# Side-chain swaps in a nanobody directed at a bacterial carrier domain

The surface covered by the binder consisted of short helical stretches and adjoining loops, with a mixture of acidic, polar and hydrophobic side chains. It belonged to a carrier domain-containing protein from Gammaproteobacteria.

Target sequence: MTQLNAILVANKIKEIISERLDLDIPISGINETAGLASEVGVDSIGFIELKFQCEEEFKIQIDEEEFVPEHFFSVHTLSSFIIEKSGALQQ

The binder was a 125-residue nanobody with three recognition loops, CDR1, CDR2 and CDR3.

Starting design: QVQLVETGGGLVQAGGSLRLSCAASGRTISSFDMAWFRQAPGTEREFVALISKRGRTLYADSVKGRFVISRDNDKNMAYLQMNSLKSEDTAIYYCGASDDILLGGVFRPESYQYWGQGTQVTVSS

This is the structural model for those sequences.
């Protein structure tokens, strides 16, 4: 379950970055472990939009304490956080 | 190393306008997010507006529709046009800059690497 969900979550995050943040980067150009700020080029306003898009898409609420670099460093770290957050809600 | 200097503050009647300028030196601001914060006596420094290195803008709810942030990278300047001023806008206004703001750090003063000395805006009723 978590492996399949992780693949789906990661792909959706790449779609958001590619299509909704005005970055002009194709999904294929987004390496899952690349730094979103340093390598992909997500800016400060882009991270705010990414947070809101993830909240809407995955039906979660990301608190200010959770809106931190450890979670938003890459597609991989963000997908892991979303999966953990979603799993906590089911418990 | 970047130095920031704010100008344009002063005394203005409620309903009036002021334009603040932030002059940068040392490096071009083209790679920087530029922001304005303000601090009234007895309060914490609070976010007013941001213009990103890409030219996108973000405003505090209390100023949205009244204030306009802008930048001129060729002149190494950022600006805050303040319209329909209220007594609640009375504060010292600070220009901040950073090239490494992460996430929701936009709203936090500690995320900004460089600050000006501030300029006083006083709105009389």
């Amino acid at each position: 379950m978590t492996q399949l969900n992780a693949i789906l979550v990661a792909n959706k995050i790449k779609e958001i970055i590619s299509e909704r943040l005005d970055l002009d980067i194709p999904i294929s150009g987004i390496n899952e472990t690349a730094g979103l700020a340093s390598e992909v080029g997500v800016d400060s306003i882009g991270f705010i939009e990414l947070k809101f898009q993830c909240e809407e898409e995955f039906k979660i609420q990301i608190d200010e304490e959770e809106f931190v670099p450890e979670h938003f460093f890459s597609v991989h770290t963000l997908s892991s956080f979303i999966i953990e957050k979603s799993g906590a809600l089911q418990q | 190393q970047v130095q920031l200097v704010e100008t344009g503050g002063g005394l203005v009647q409620a309903g009036g306008s002021l334009r603040l300028s932030c002059a940068a030196s040392g490096r071009t601001i083209s790679s920087f997010d530029m922001a304005w914060f303000r601090q009234a006596p007895g309060t914490e420094r609070e976010f007013v507006a941001l213009i990103s290195k890409r030219g996108r803008t973000l405003y505090a709810d209390s100023v949205k529709g009244r204030f306009v942030i802008s930048r001129d990278n060729d002149k190494n300047m950022a600006y805050l046009q303040m319209n329909s001023l209220k007594s609640e806008d009375t504060a010292i206004y600070y220009c901040g800059a950073s090239d490494d703001i992460l996430l929701g750090g936009v709203f936090r003063p500690e995320s900004y690497q460089y600050w000006g000395q501030g300029t006083q805006v006083t709105v009389s009723s």

Residues were numbered sequentially along each chain, not by an antibody scheme, and all swaps were made in the binder. Every structure, and every gain, loss or unchanged result, was estimated by computation rather than measured.

## Round 1

The swaps p.Asp33Leu/p.Ser52Ala replaced polar side chains in CDR1 and CDR2 with nonpolar ones. The starting design could not be placed reliably on the target, so its contacts were unknown. Predicted binding held roughly steady against that design. The variant's placement was also uncertain, and neither swap was kept.

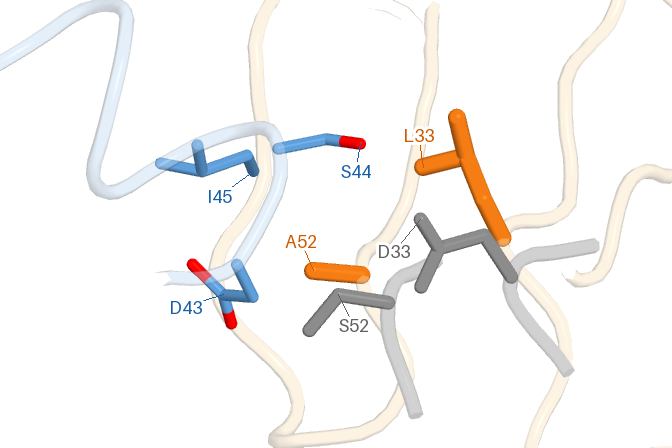
The p.Asp33Leu/p.Ser52Ala swaps, with old side chains in gray, new ones in orange, and target Asp43, Ser44 and Ile45 in blue. The close-ups each come from a single predicted structure, whose polar contacts are dashed; some don't hold up in repeat predictions, and the text doesn't count them.

## Round 2

In CDR2, p.Arg56Thr/p.Thr57Trp removed a positive charge and added a large ring, at positions with no known partners. In summary, the prediction was a setback from the starting design. No dependable binding geometry emerged to explain it.

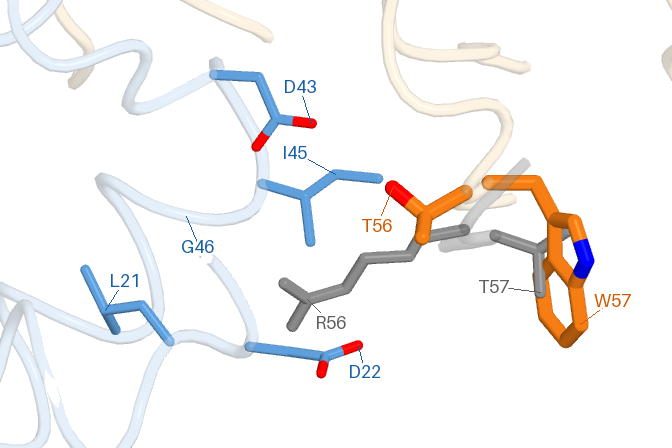
The p.Arg56Thr/p.Thr57Trp swaps with target Leu21, Asp22, Asp43 and Ile45.

## Round 3

The pair p.Leu50Val/p.Arg56Ile put branched hydrophobic residues at two CDR2 positions whose contacts were undefined. With these swaps, the binder was expected to bind less tightly than the starting design. Its orientation stayed unresolved, as did the cause.

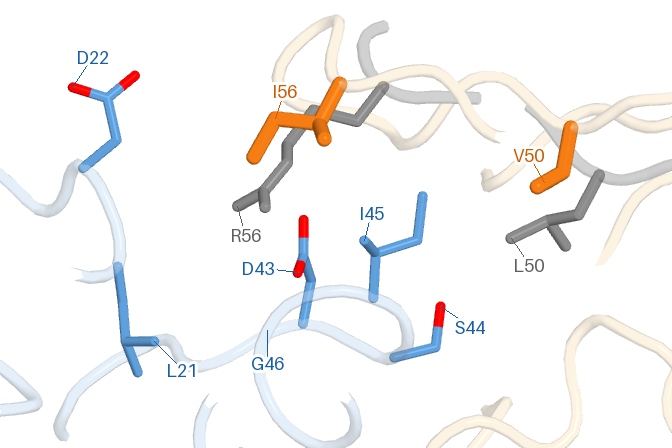
The p.Leu50Val/p.Arg56Ile swaps with target Leu21, Asp43, Ser44 and Ile45.

## Round 4

The swaps p.Thr57Ile/p.Gly104Ser removed a hydroxyl from CDR2 and added one to CDR3, again without known prior contacts. Judged against the starting design, the variant's modelled hold was looser. Its placement was too uncertain to suggest why.

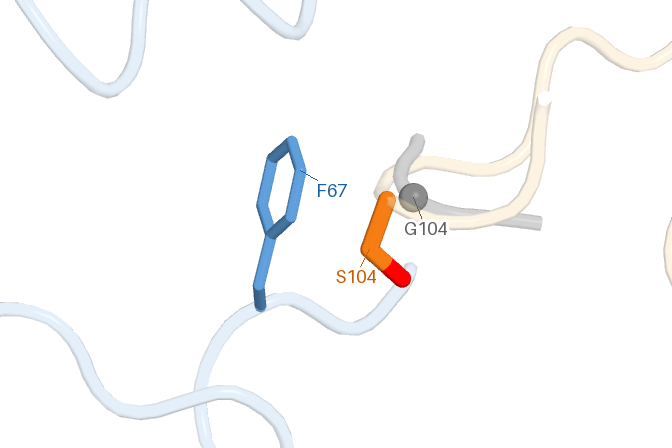
The p.Gly104Ser swap with target Phe67.

## Round 5

In p.Arg56Tyr/p.Leu103Asn, a CDR2 charge gave way to a ring and a CDR3 leucine to a polar amide; neither old residue had assignable contacts. Were the pair adopted, the target was predicted to be held more weakly. No trustworthy arrangement accounted for this, and the starting design remained the best design so far.

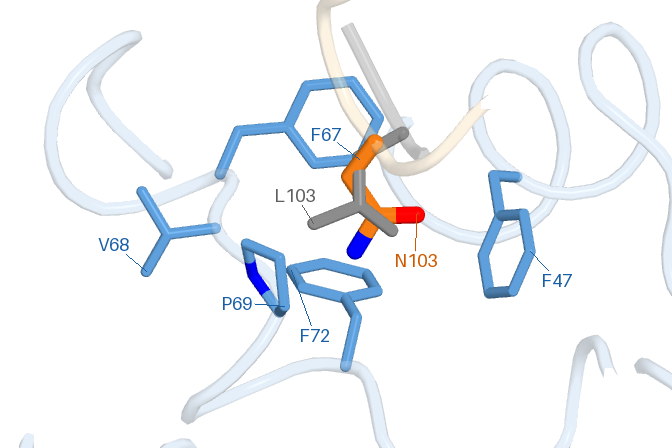
The p.Leu103Asn swap with target Phe47, Phe67 and Phe72.

## Round 6

The pair p.Lys53Asn/p.Leu103Ile removed a CDR2 charge and moved the branch point of a CDR3 side chain, both without established partners. Against the starting design, the computed outcome was strongly positive for binding, and both swaps were carried forward.

The binder now adopted a well-defined position. Its Ile103 sat against target Phe47, Phe67, Val68, Pro69 and Phe72, while its Asn53 only grazed target Asp43. Isoleucine plausibly suited this hydrophobic cluster, although the effects of the two swaps were not separated.

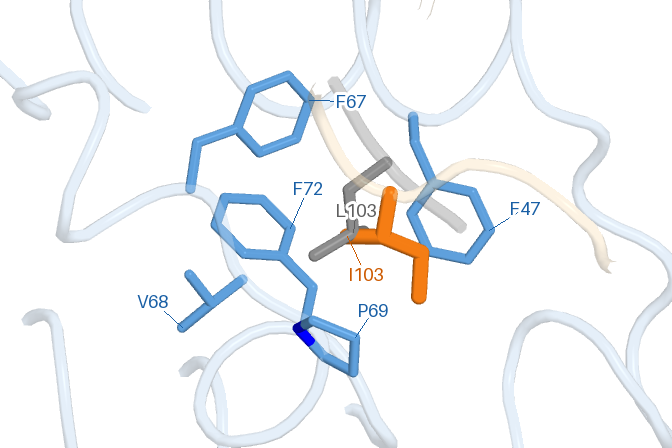
The p.Leu103Ile swap with target Phe47, Phe67, Val68, Pro69 and Phe72.

## Round 7

The swaps p.Leu58Phe/p.Ile103Val enlarged a residue resting on target Ile45 and shortened the one in the hydrophobic cluster. Predicted binding deteriorated sharply versus the best design so far.

Binder Val103 kept the same partners, but Phe58 moved to target Ile48 and Phe52. Binder Phe107 also reached target Ile48, while binder Ser52 and Arg54 lost target Asp43. The ring may have displaced CDR2, or valine may have filled the cluster less completely.

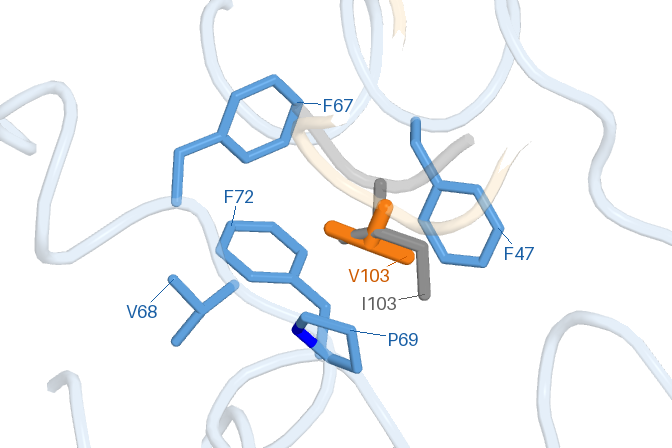
The p.Ile103Val swap with target Phe47, Phe67 and Phe72.

## Round 8

In CDR3, p.Gly104Lys/p.Arg108Leu replaced a glycine that skimmed target Phe67 and an arginine that formed a salt bridge with target Glu64. The prediction amounted to a major setback.

Binder Lys104 leaned on Phe67, and CDR2 gained contacts with target Gly41 and Leu23. However, binder Leu108 scarcely reached Glu64, and binder Ile101 left target Asp43. Losing the charge pair, or glycine's flexibility, may have outweighed the additions.

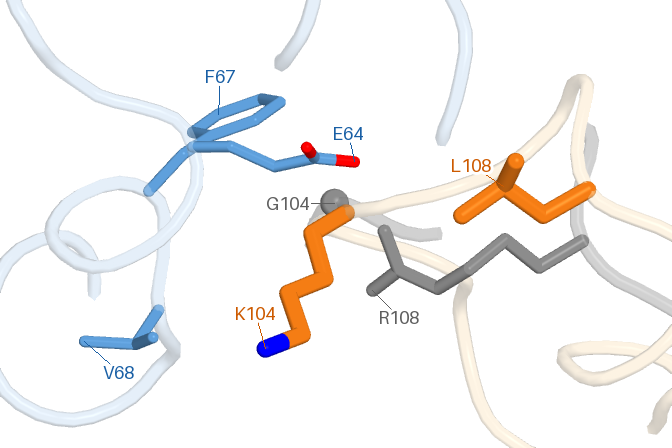
The p.Gly104Lys/p.Arg108Leu swaps with target Glu64, Phe67 and Val68.

## Round 9

The pair p.Asp33Trp/p.Leu58Phe put rings where aspartate had hydrogen-bonded to target Ser44 and leucine had touched target Ile45. The binder was expected to bind far less tightly than the best design so far. It could no longer be positioned reliably, so crowding by the rings remained only a possible explanation.

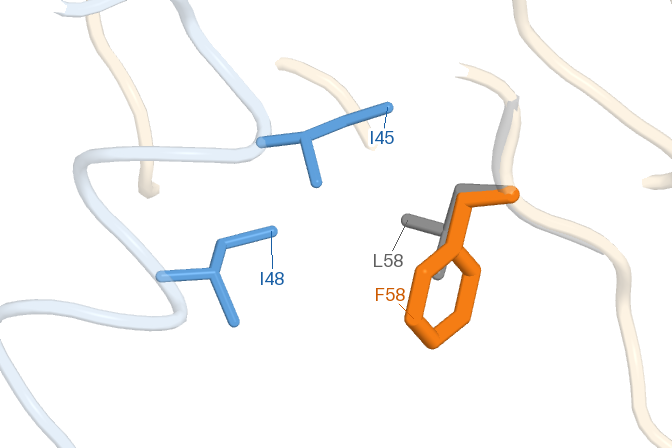
The p.Leu58Phe swap, laid onto the earlier design's pose, with target Ile45 and Ile48.

## Round 10

The CDR3 swaps p.Asp100Val/p.Ile101Val replaced an aspartate with no persistent target contact and an isoleucine lying against target Ala37, Asp43 and Phe47. Judged against the best design so far, the modelled hold was firmer, and both swaps were kept.

Binder Val101 retained those partners, and Val100 found no lasting one, so the contacts did not explain the gain. Removing a negative charge near an acidic surface, or altering the loop's preferred shape, may have helped.

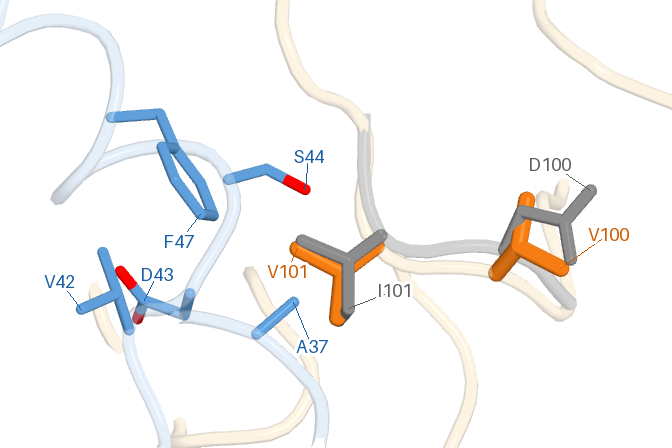
The p.Asp100Val/p.Ile101Val swaps with target Ala37, Asp43 and Phe47.

## Round 11

The swaps p.Ser52Met/p.Ile103Tyr enlarged a serine hydrogen-bonded to target Asp43 and the isoleucine in the hydrophobic cluster. Were they adopted, the target was predicted to be held much more weakly.

Binder Met52 lay across target Asp43, Ser44 and Ile45 without that hydrogen bond, and binder Tyr103 missed target Val68. Binder Arg56 gained target Asp22 and Leu23, but binder Asp33 lost its bond to Ser44, and binder Arg54 and Val101 left Asp43. The added bulk probably disturbed a close fit.

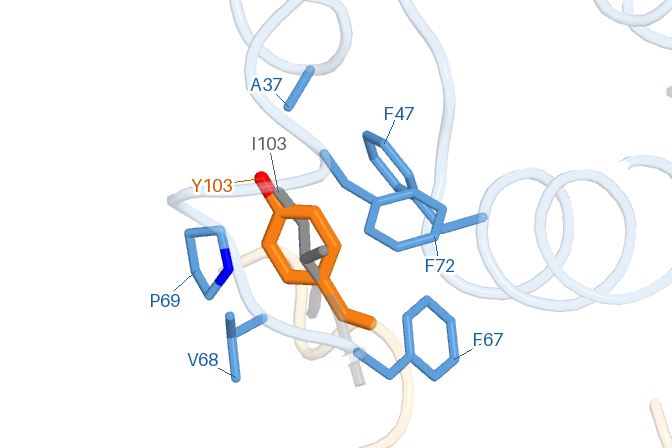
The p.Ile103Tyr swap with target Phe47, Phe67, Pro69 and Phe72.

## Round 12

In CDR2, p.Leu50Tyr/p.Leu58Phe replaced two leucines resting on target Ile45. Against the best design so far, the computed outcome was strongly negative for binding.

Both rings still touched Ile45; the tyrosine also hydrogen-bonded to target Ser44, and the phenylalanine reached target Ile48. Despite further contacts from binder Arg56 and Val106, binder Ser52 and Arg54 separated from target Asp43. As in round 7, extra bulk may have shifted CDR2.

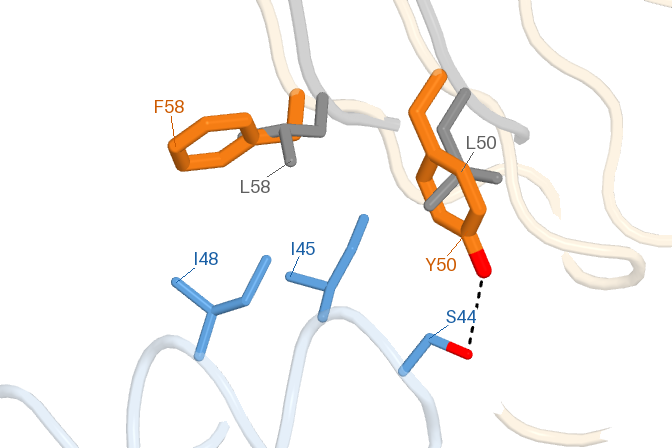
The p.Leu50Tyr/p.Leu58Phe swaps with target Ser44, Ile45 and Ile48.

## Round 13

The pair p.Leu50Phe/p.Gly104Val enlarged a leucine on target Ile45 and the glycine at the edge of target Phe67. Predicted binding fell steeply versus the best design so far.

The phenylalanine covered target Ser44 and Ile45, the valine met target Phe67 and Val68, and binder Arg56 reached target Leu23. Meanwhile, binder Ile103 lost Val68 and binder Val106 lost target Ile48. The new packing apparently came at the expense of the existing CDR3 fit.

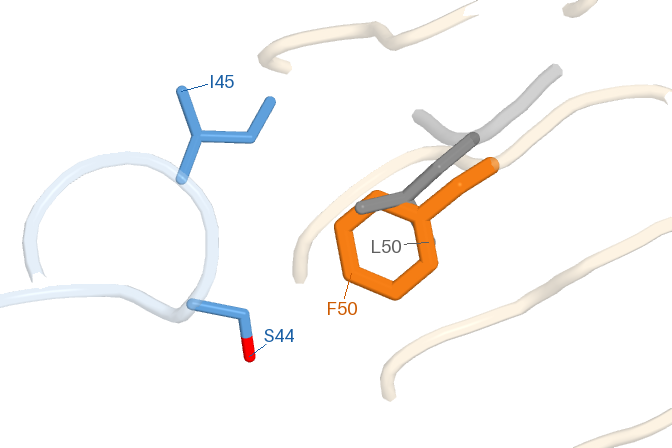
The p.Leu50Phe swap with target Ser44 and Ile45.

## Round 14

The swaps p.Arg54Asp/p.Leu102Phe reversed a charge lying against target Asp43 and enlarged a residue whose backbone hydrogen-bonded to target Ser44. Overall, the prediction was a large setback.

Binder Phe102 kept the backbone bond and added packing against Ser44. Binder Asp54, however, brought a like charge close to Asp43, and binder Ser52 lost its bond to that residue. Repulsion was a likely cause, though it was not tested alone.

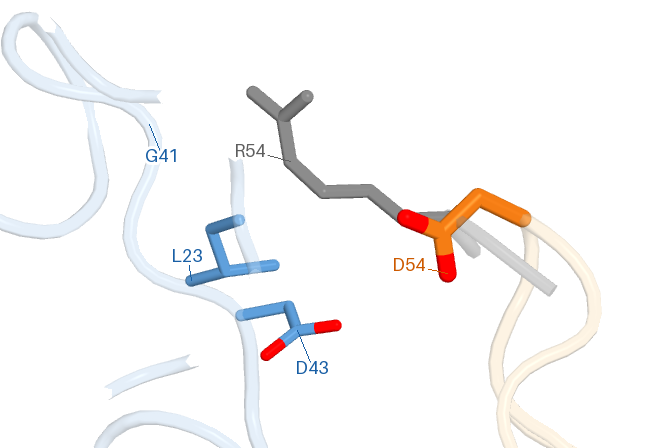
The p.Arg54Asp swap with target Leu23, Gly41 and Asp43.

## Round 15

The pair p.Ser52Arg/p.Arg54Phe replaced two partners of target Asp43, the hydrogen-bonding serine and the nearby arginine. With these swaps, the binder was expected to bind far less tightly. No reliable placement remained to show why, but arginine may have been too long to take over the serine's role.

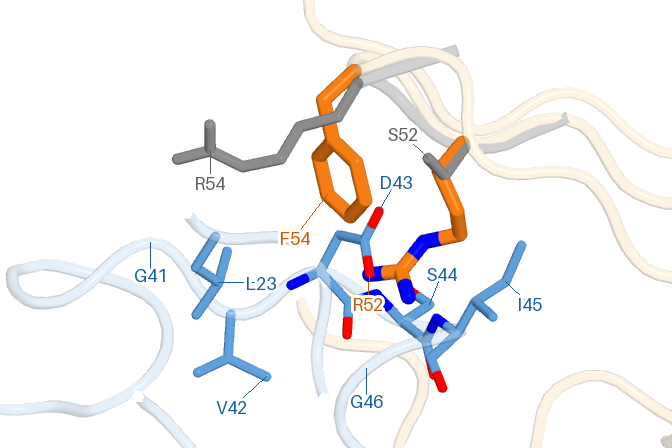
The p.Ser52Arg/p.Arg54Phe swaps, laid onto the earlier design's pose, with target Gly41, Asp43, Ser44 and Ile45.

## Round 16

The swaps p.Arg54Lys/p.Phe107Met changed the arginine beside target Asp43 and a CDR3 ring then resting on target Ile48. Judged against the best design so far, the predicted hold was firmer, and both swaps were retained.

Binder Lys54 lay against target Gly41 and Asp43 and hydrogen-bonded to the Gly41 backbone, while binder Arg56 gained target Leu23. Binder Met107 had no stable target contact, binder Asp33 lost its bond to target Ser44, and binder Leu50 and Leu58 left target Ile45. Lysine may have fitted this acidic loop better while preserving the charge, but neither swap could be credited alone.

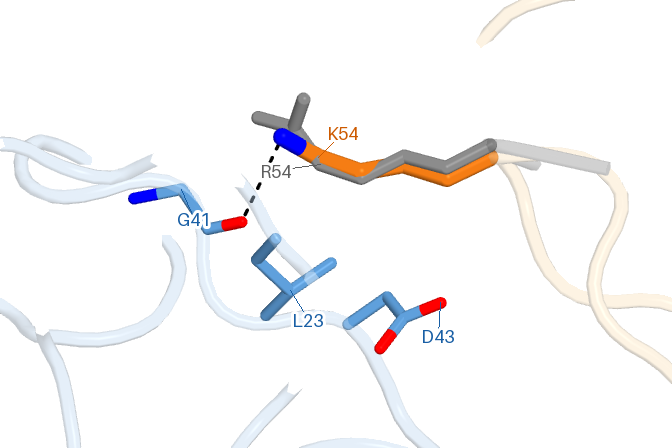
The p.Arg54Lys swap with target Leu23, Gly41 and Asp43.

## Final design and target preferences

The best design overall came from round 16 and carried p.Lys53Asn/p.Arg54Lys/p.Asp100Val/p.Ile101Val/p.Leu103Ile/p.Phe107Met. It was predicted to bind far better than the start, with a confidently modelled interface.

Final sequence: QVQLVETGGGLVQAGGSLRLSCAASGRTISSFDMAWFRQAPGTEREFVALISNKGRTLYADSVKGRFVISRDNDKNMAYLQMNSLKSEDTAIYYCGASDVVLIGGVMRPESYQYWGQGTQVTVSS

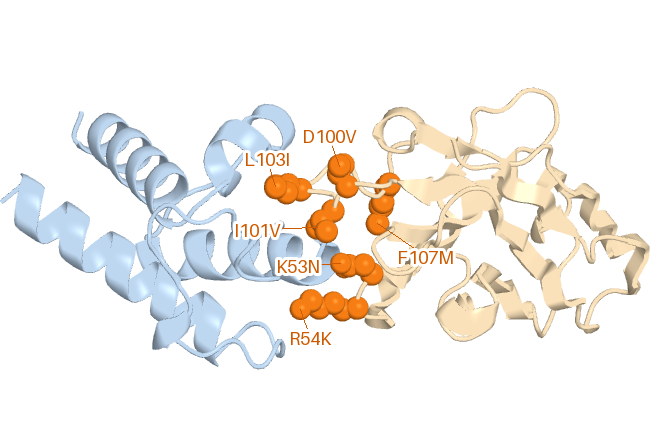
The final complex, with the target in pale blue, the binder in pale orange, and side chains that differ from the start as orange spheres.

The predictions favored hydrogen-bond donors and positive charge in CDR2, gathered around target Asp43. The binder's small Ser52 hydrogen-bonded to it, and Lys54 lay beside it while bonding to the target's Gly41 backbone. Binder Arg56 formed a salt bridge with Asp43, bonded to the backbone of target Leu21, and touched target Leu23 and Ile45.

In CDR3, the predictions favored compact, branched hydrophobic residues: isoleucine at 103 for the target's Phe47, Phe67, Val68, Pro69 and Phe72; valine at 101 for its Ala37, Asp43, Ser44 and Phe47; and valine at 106 for its Ile48.

They disfavored binders with an acid at 54, a replacement for Arg56, bulk at 52, rings at 50 or 58, or a side chain at 104. Because swaps came in pairs, these warnings were tentative for any single position. Added contacts repeatedly failed to improve predicted binding when the fit around target Asp43 or the hydrophobic cluster was disturbed.